# Side-chain swaps in a minibinder against a TonB C-terminal domain

The target is a TonB C-terminal domain-containing protein from a Verrucomicrobiota bacterium.

Target sequence: MRAGRRHRTKRYLLVATLQCALFTGCQTLPPQATPGPGSTAVDAAGVQHSATDYPKGQVPWLQDLLHTLGPQYPDQERALHHEGAGRFRVKLDLRSGTVVSVSVLQSTGFKALDECAVVALARWRWKPGRWKAVDIPVRYRIGSPSAGGTPLPNS

Starting binder: MTPQERFYELVAEKDWDDLSPEEQERVREIIREAIDEEALSREALRQMLLEAAIFMPVGEDQELGDRINAELEELRRQ

Predicted starting complex, target first:
């Protein structure tokens, strides 16, 4: 059903289509196993690295994180069912490991969601001296307590 | 096994959407256990929660996401 195109605005009209067929044994997926590219980073020498080359838990620029903060998902955006996946470039000051700027490489499709991601990513920190830039995918999705068909209490 | 070891074993080489709903719930329970039962050192807990925050989509579980952020902030203050 869905295809993995990206690099620009991928969400488009596809998501609104609950359609036609939507359903069946096979599954709706996400996007068809569309893996967007995982995180990537540029080291101090200017060489690019991809998270797909490392086992989870062993991605070097993620191990070098000193602090993260998850983006906020505004209630108004959730009420409107605004979901999407974006990709953001975090430029770092090599000497301090702090964020110099965050730019949007691929929009989530909603400006408010992009802004919440930028605000959160701007507060992240890395160990100094190792990374010039890190590209981070951010995905927004409304959780469904009734994925099995029943609302559930918090536990 | 420690909660950290169980987390990485369950999520190895997968993205969140590769997990079944039951596996997704197990990941959430492992995260809650790690926070609530204090089975990990501070360094291990911080490492696991940083990875969990990236692994789960924003809004998938708002309450747990808020707990993870609060715990990471507390761990940063030492």
């Amino acid at each position: 059903m869905r295809a993995g195109r990206r690099h620009r605005t991928k969400r488009y009209l596809l998501v609104a289509t609950l359609q036609c067929a939507l359903f069946t044994g096979c599954q709706t997926l996400p996007p068809q196993a569309t893996p967007g590219p995982g995180s990537t980073a540029v080291d101090a020498a200017g060489v690019q690295h991809s998270a797909t080359d490392y086992p989870k838990g062993q991605v070097p620029w993620l191990q070098d994180l000193l602090h993260t903060l998850g983006p906020q998902y505004p209630d108004q955006e959730r009420a409107l069912h605004h979901e999407g996946a974006g990709r953001f470039r975090v430029k770092l000051d090599l000497r301090s490991g702090t964020v110099v700027s965050v730019s949007v490489l691929q929009s989530t499709g909603f400006k408010a969601l992009d802004e919440c991601a930028v605000v959160a990513l701007a507060r992240w920190r890395w160990k100094p001296g190792r990374w010039k830039a890190v590209d981070i995918p951010v995905r927004y999705r409304i959780g469904s307590p009734s994925a099995g068909g029943t609302p559930l209490p918090n536990s | 096994m420690t909660p950290q070891e169980r987390f990485y074993e369950l999520v190895a080489e997968k993205d969140w959407d590769d997990l079944s709903p039951e596996e997704q719930e197990r990941v959430r329970e492992i995260i809650r256990e790690a926070i609530d039962e204090e089975a990990l050192s501070r360094e291990a807990l911080r490492q696991m929660l940083l990875e969990a925050a990236i692994f789960m989509p924003v809004g998938e579980d708002q309450e747990l996401g808020d707990r993870i952020n609060a715990e990471l902030e507390e761990l940063r203050r030492q």

All structures and effects described here come from computer prediction, not from measurement.

## Step 1: Y8->M + I54->V

Binder Y8, in helix 1, rests against target K56 and G57, while I54, in helix 3, touches target L62. Computed binding goes down sharply, and the model cannot place the variant reliably. Losing an aromatic ring and shortening a hydrophobic side chain could each loosen the fit.

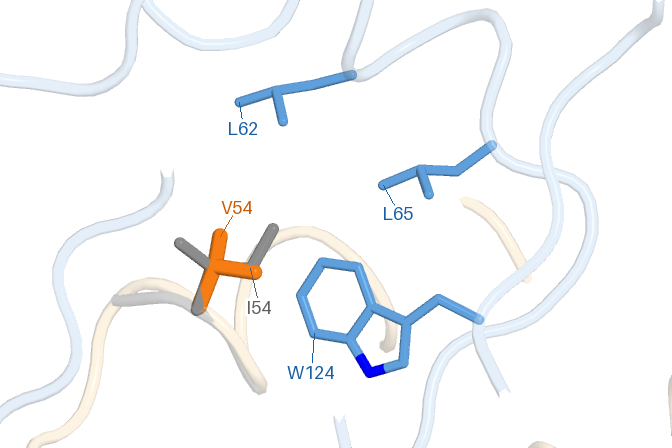
I54->V on the earlier pose near target L62, L65 and W124, with the old side chain gray, the new one orange and target residues blue. The close-ups each come from a single predicted structure, whose polar contacts are dashed; the discussion ignores those that don't recur across predictions.

## Step 2: Y8->I + D17->G

Along with Y8, this changes binder loop residue D17, which forms salt bridges with target R139 and R141. Computed binding falls steeply, leaving no trustworthy pose. Glycine cannot pair with arginine, and isoleucine lacks tyrosine's flat face, so either swap may be responsible.

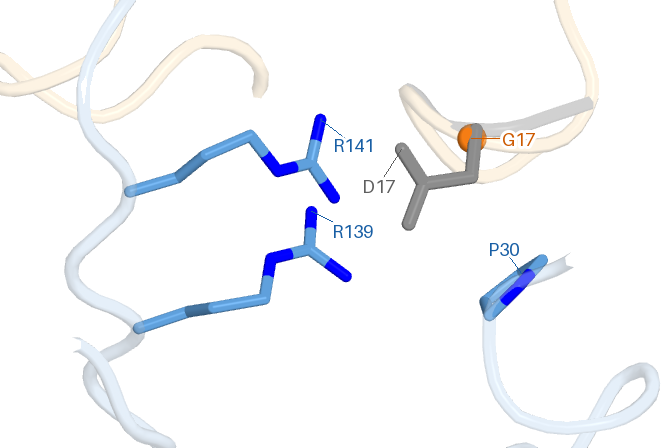
D17->G on the earlier pose, with target P30, R139 and R141.

## Step 3: K14->E + Q62->D

Binder K14, in a loop, hydrogen-bonds through its backbone to target K56. Binder Q62, in helix 4, hydrogen-bonds to target R78. Computed binding goes far down, and the placement becomes uncertain. Acids near basic target residues look sensible, so the contacts offer no clear explanation.

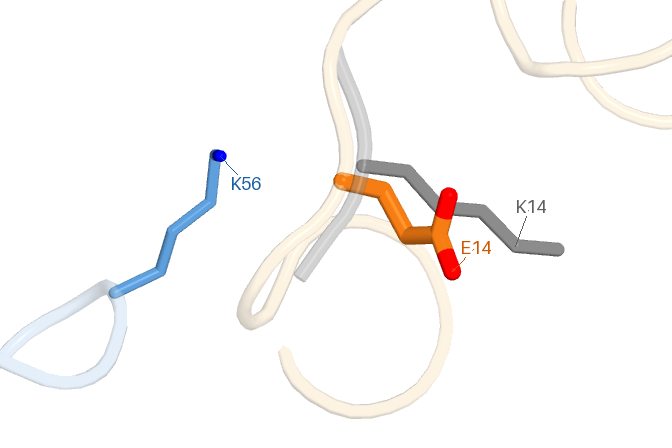
K14->E on the earlier pose, beside target K56.

## Step 4: D17->G + R46->P

The binder's D17 pairs with the target's arginines, and its R46, in helix 3, hydrogen-bonds to the backbone of target L65. The result is a large drop in computed binding, with no dependable complex. Both polar side chains are gone, and proline may also distort the helix.

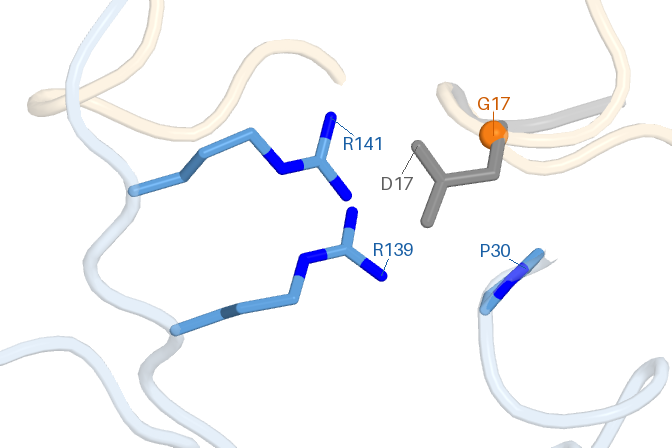
D17->G overlaid on the earlier pose near target P30, R139 and R141.

## Step 5: W16->P + E60->R

Binder loop residue W16 only grazes target R139 and R141. E60, in another binder loop, holds R141 through both a backbone hydrogen bond and a salt bridge. Computed binding plunges, and no convincing pose emerges. Arginine facing arginine probably repels, though proline could also upset its own loop.

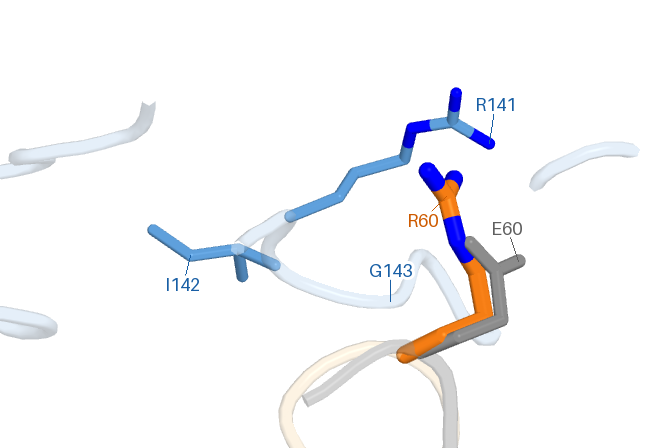
E60->R on the earlier pose, with target R141, I142 and G143.

## Step 6: V11->Y + I54->L

Binder V11, in helix 1, leans on target K56, and I54 on target L62. Computed binding goes up, making this the new baseline.

The pose shifts. Y11 lies against target K56 and G57 and makes a backbone hydrogen bond to K56, while L54 reaches target W124 as well as L62. Binder Q62 now nestles against target R78, and binder E73 touches target L69 and forms a salt bridge with R123. Leucine may fit the hydrophobic patch better, but tyrosine's added contact could matter too.

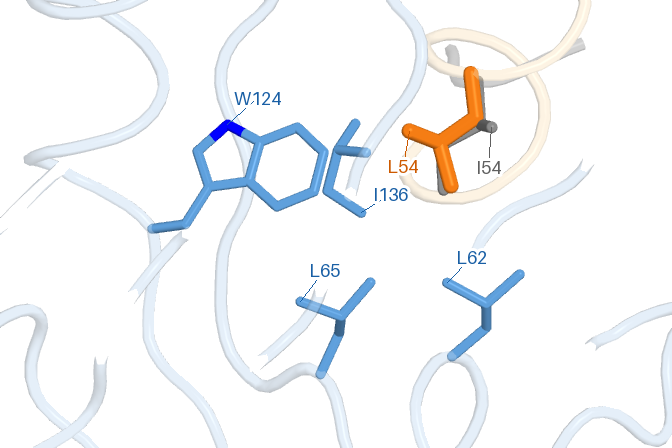
I54->L among target L62, L65, W124 and I136.

## Step 7: A53->S

Binder A53, in helix 3, just brushes target T68. This small swap sends computed binding down a long way. Serine makes the same marginal contact, but the binder sits differently. The contacts don't explain the loss; perhaps the helix packs better with nonpolar alanine.

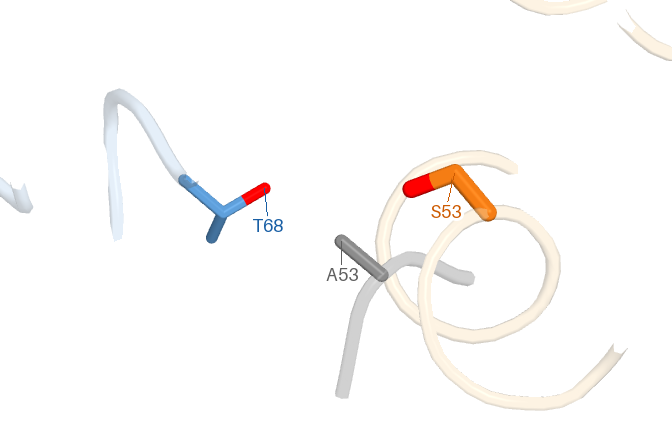
A53->S next to target T68.

## Step 8: Y11->T + N69->Q

Binder Y11 covers target K56 and G57. Binder N69, in helix 4, touches target L69 and G70 and hydrogen-bonds to the G70 backbone. Computed binding rises, and both swaps join the baseline.

With a shift in pose, T11 still touches K56 and Q69 keeps the bond to G70. Binder Y8 and E51 settle against K56, and E51 hydrogen-bonds to the target's G57 backbone. The binder gives up its K14 and D15 links to K56 and the close packing of Q62 against R78. A smaller residue 11 may let its neighbors approach, although the longer amide at 69 could also drive the shift.

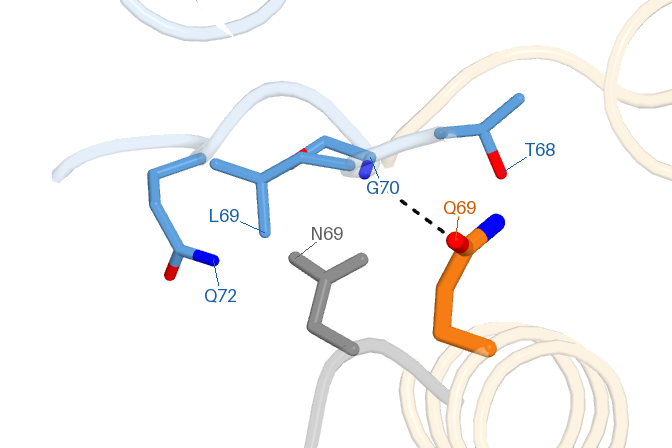
N69->Q with target T68, L69, G70 and Q72.

## Step 9: T11->V + E51->V

Binder T11 and E51, the latter in helix 3, both touch target K56, and E51 also bonds to the G57 backbone. Computed binding drops heavily. Neither valine keeps a consistent hold on the target. Since V11 does reach K56 in the starting binder, the loss of glutamate's reach and hydrogen bond is the likelier cause, though it is not tested alone.

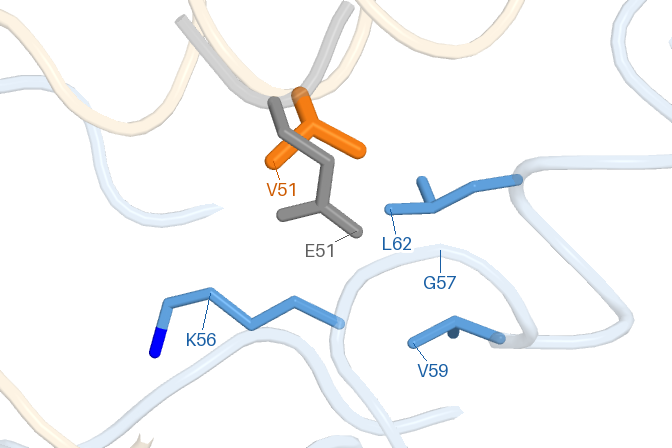
E51->V near target K56, G57, V59 and L62.

## Step 10: D61->E + R76->H

Binder loop residue D61 has no regular target partner, whereas R76, in helix 4, lies against target H67 and hydrogen-bonds to it. Down goes computed binding, by a wide margin, and the pose is unresolved. Histidine may be too short to reach H67, or the loop may depend on aspartate.

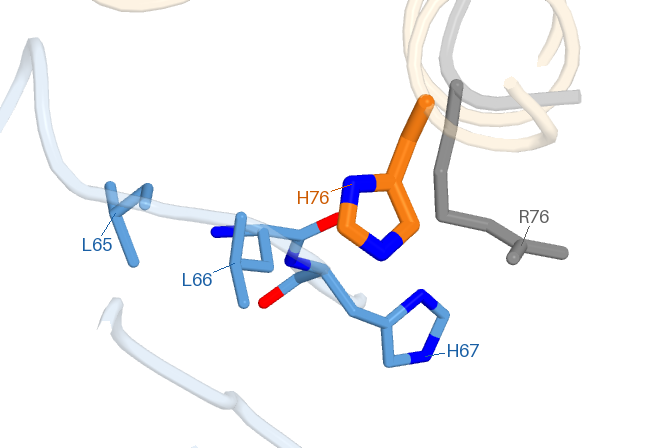
R76->H on the earlier pose, with target L65, L66 and H67.

## Step 11: D61->F

Binder D61, which makes no lasting target contact, changes alone here. Computed binding goes down sharply. Phenylalanine finds no partner either, and the binder docks differently. Aspartate just ahead of a helix often caps it, so D61 may support the start of helix 4 and the preceding loop.

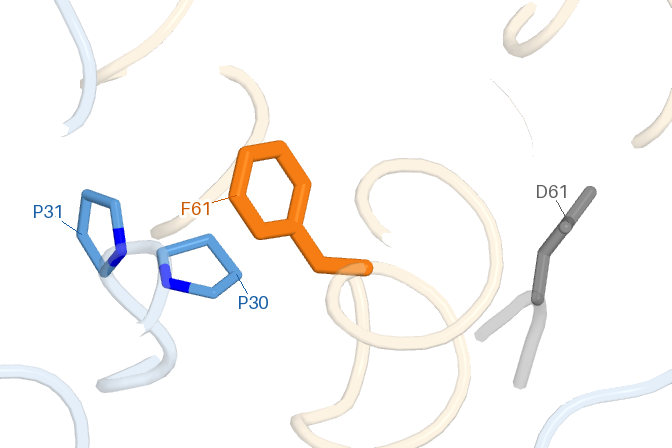
D61->F near target P30 and P31, with the old binder laid onto the new pose.

## Step 12: D61->F + Q62->E

The same swap at 61 comes with a change to binder Q62, which hydrogen-bonds to target R78. Computed binding goes down, though less than with D61->F alone. The pose is different, and neither new residue engages the target consistently. Glutamate may partly replace the lost negative charge, but it forms no steady salt bridge with R78.

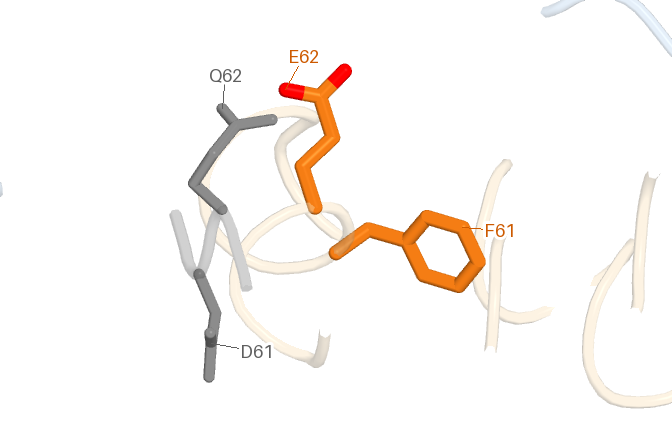
Q62->E + D61->F, with the old binder laid onto the new pose and no target residue close enough to draw.

## Step 13: R28->E

Binder R28, in helix 2, has no persistent target contact. Computed binding stays about level, and the baseline is unchanged. E28 also leaves the target alone, which probably explains why reversing the charge matters so little.

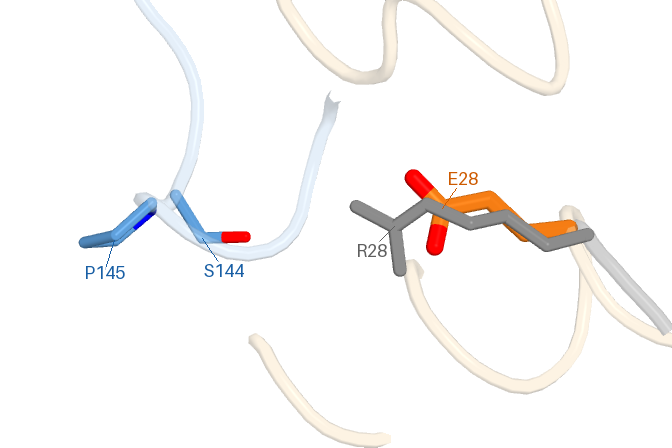
R28->E with target S144 and P145.

## Step 14: V58->S + E63->Y

Binder loop residue V58 sits against target P71, Y73 and Y140 and makes backbone hydrogen bonds with R139 and R141. Binder E63, in helix 4, has no regular partner. Computed binding suffers a large fall. The binder adopts another pose, in which neither new residue holds the target. Serine likely suits that ring-lined pocket poorly, although Y63 may contribute.

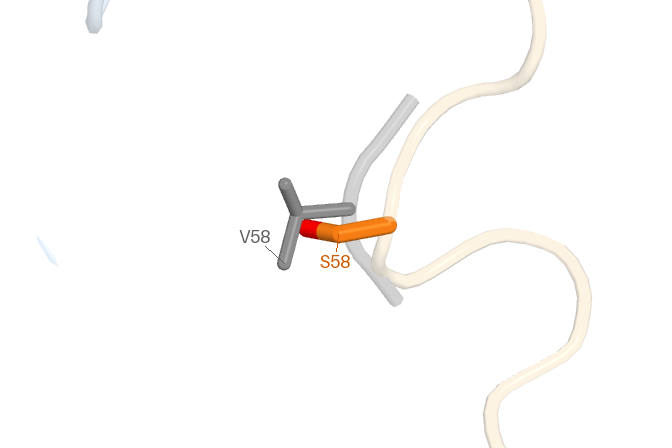
V58->S, with the old binder laid onto the new pose and no target residue within drawing range.

## Step 15: I30->A

Binder I30, in helix 2, makes no sustained contact with the target. Computed binding goes up, so A30 enters the baseline. Alanine does not engage the target either, but binder Q47 gains a hydrogen bond to the backbone of target L62. The effect is presumably indirect, perhaps a small resettling of the helices.

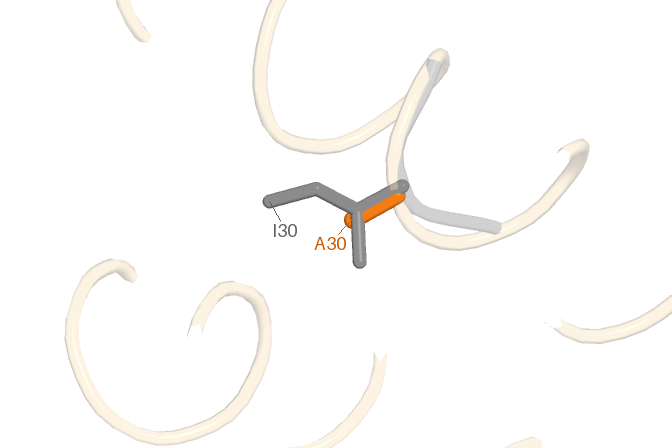
I30->A, with the old binder laid onto the new pose and no target residue nearby to draw.

## Step 16: G59->L

Binder loop residue G59 makes a backbone hydrogen bond with target G143. Computed binding falls steeply, and the model finds no reliable placement. Leucine may crowd the target or disfavor a backbone shape that glycine adopts easily.

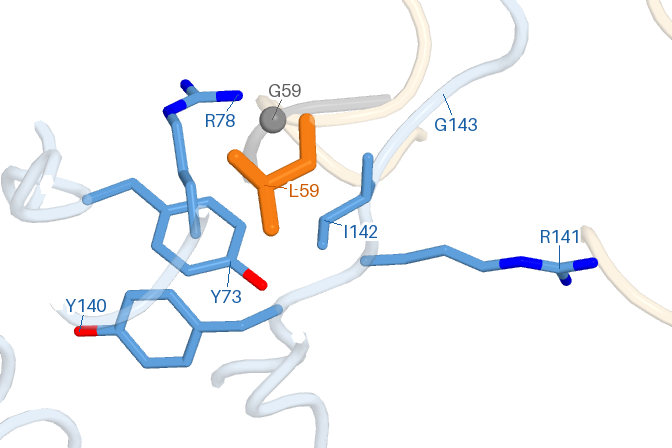
G59->L on the earlier pose, among target Y73, R78, Y140, R141, I142 and G143.

## What this target wants from a binder

The best design comes from step 15 and carries V11->T + I30->A + I54->L + N69->Q relative to the start. Its predicted binding is far better than the starting binder's, and its interface is modelled with confidence.

Final binder: MTPQERFYELTAEKDWDDLSPEEQERVREAIREAIDEEALSREALRQMLLEAALFMPVGEDQELGDRIQAELEELRRQ

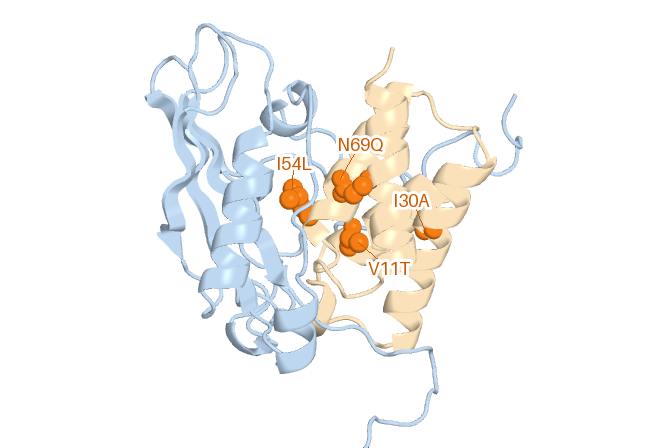
The final complex, with the target pale blue, the binder pale orange and side chains that differ from the start as orange spheres.

The predictions favor a binder loop that pairs its backbone with target R139, R141 and G143. That loop has hydrophobic V58 against target P71, Y73 and Y140, glycine at 59 and an acid at 60. Binder D17 and E60 complement the target's arginines.

On helix 3, they favor leucines at 50 and 54 over the target's L62/L65 patch, with long polar R46, Q47 and E51 bonding to exposed target backbone. Binder Y8 and E51 meet target K56, helped perhaps by a small residue at 11. On helix 4, Q62, Q69 and R76 reach target R78, G70 and H67, respectively. Many of these preferences rest on modelled contacts and paired swaps, so their individual weights are uncertain.

The clearest swaps to avoid are A53->S, G59->L and D61->F, each of which greatly lowers computed binding alone. Paired swaps also argue against removing the acids at 17, 51 and 60 or making 58 polar. Positions without direct contacts still deserve attention: the predictions tolerate either charge at 28 and prefer alanine to isoleucine at 30.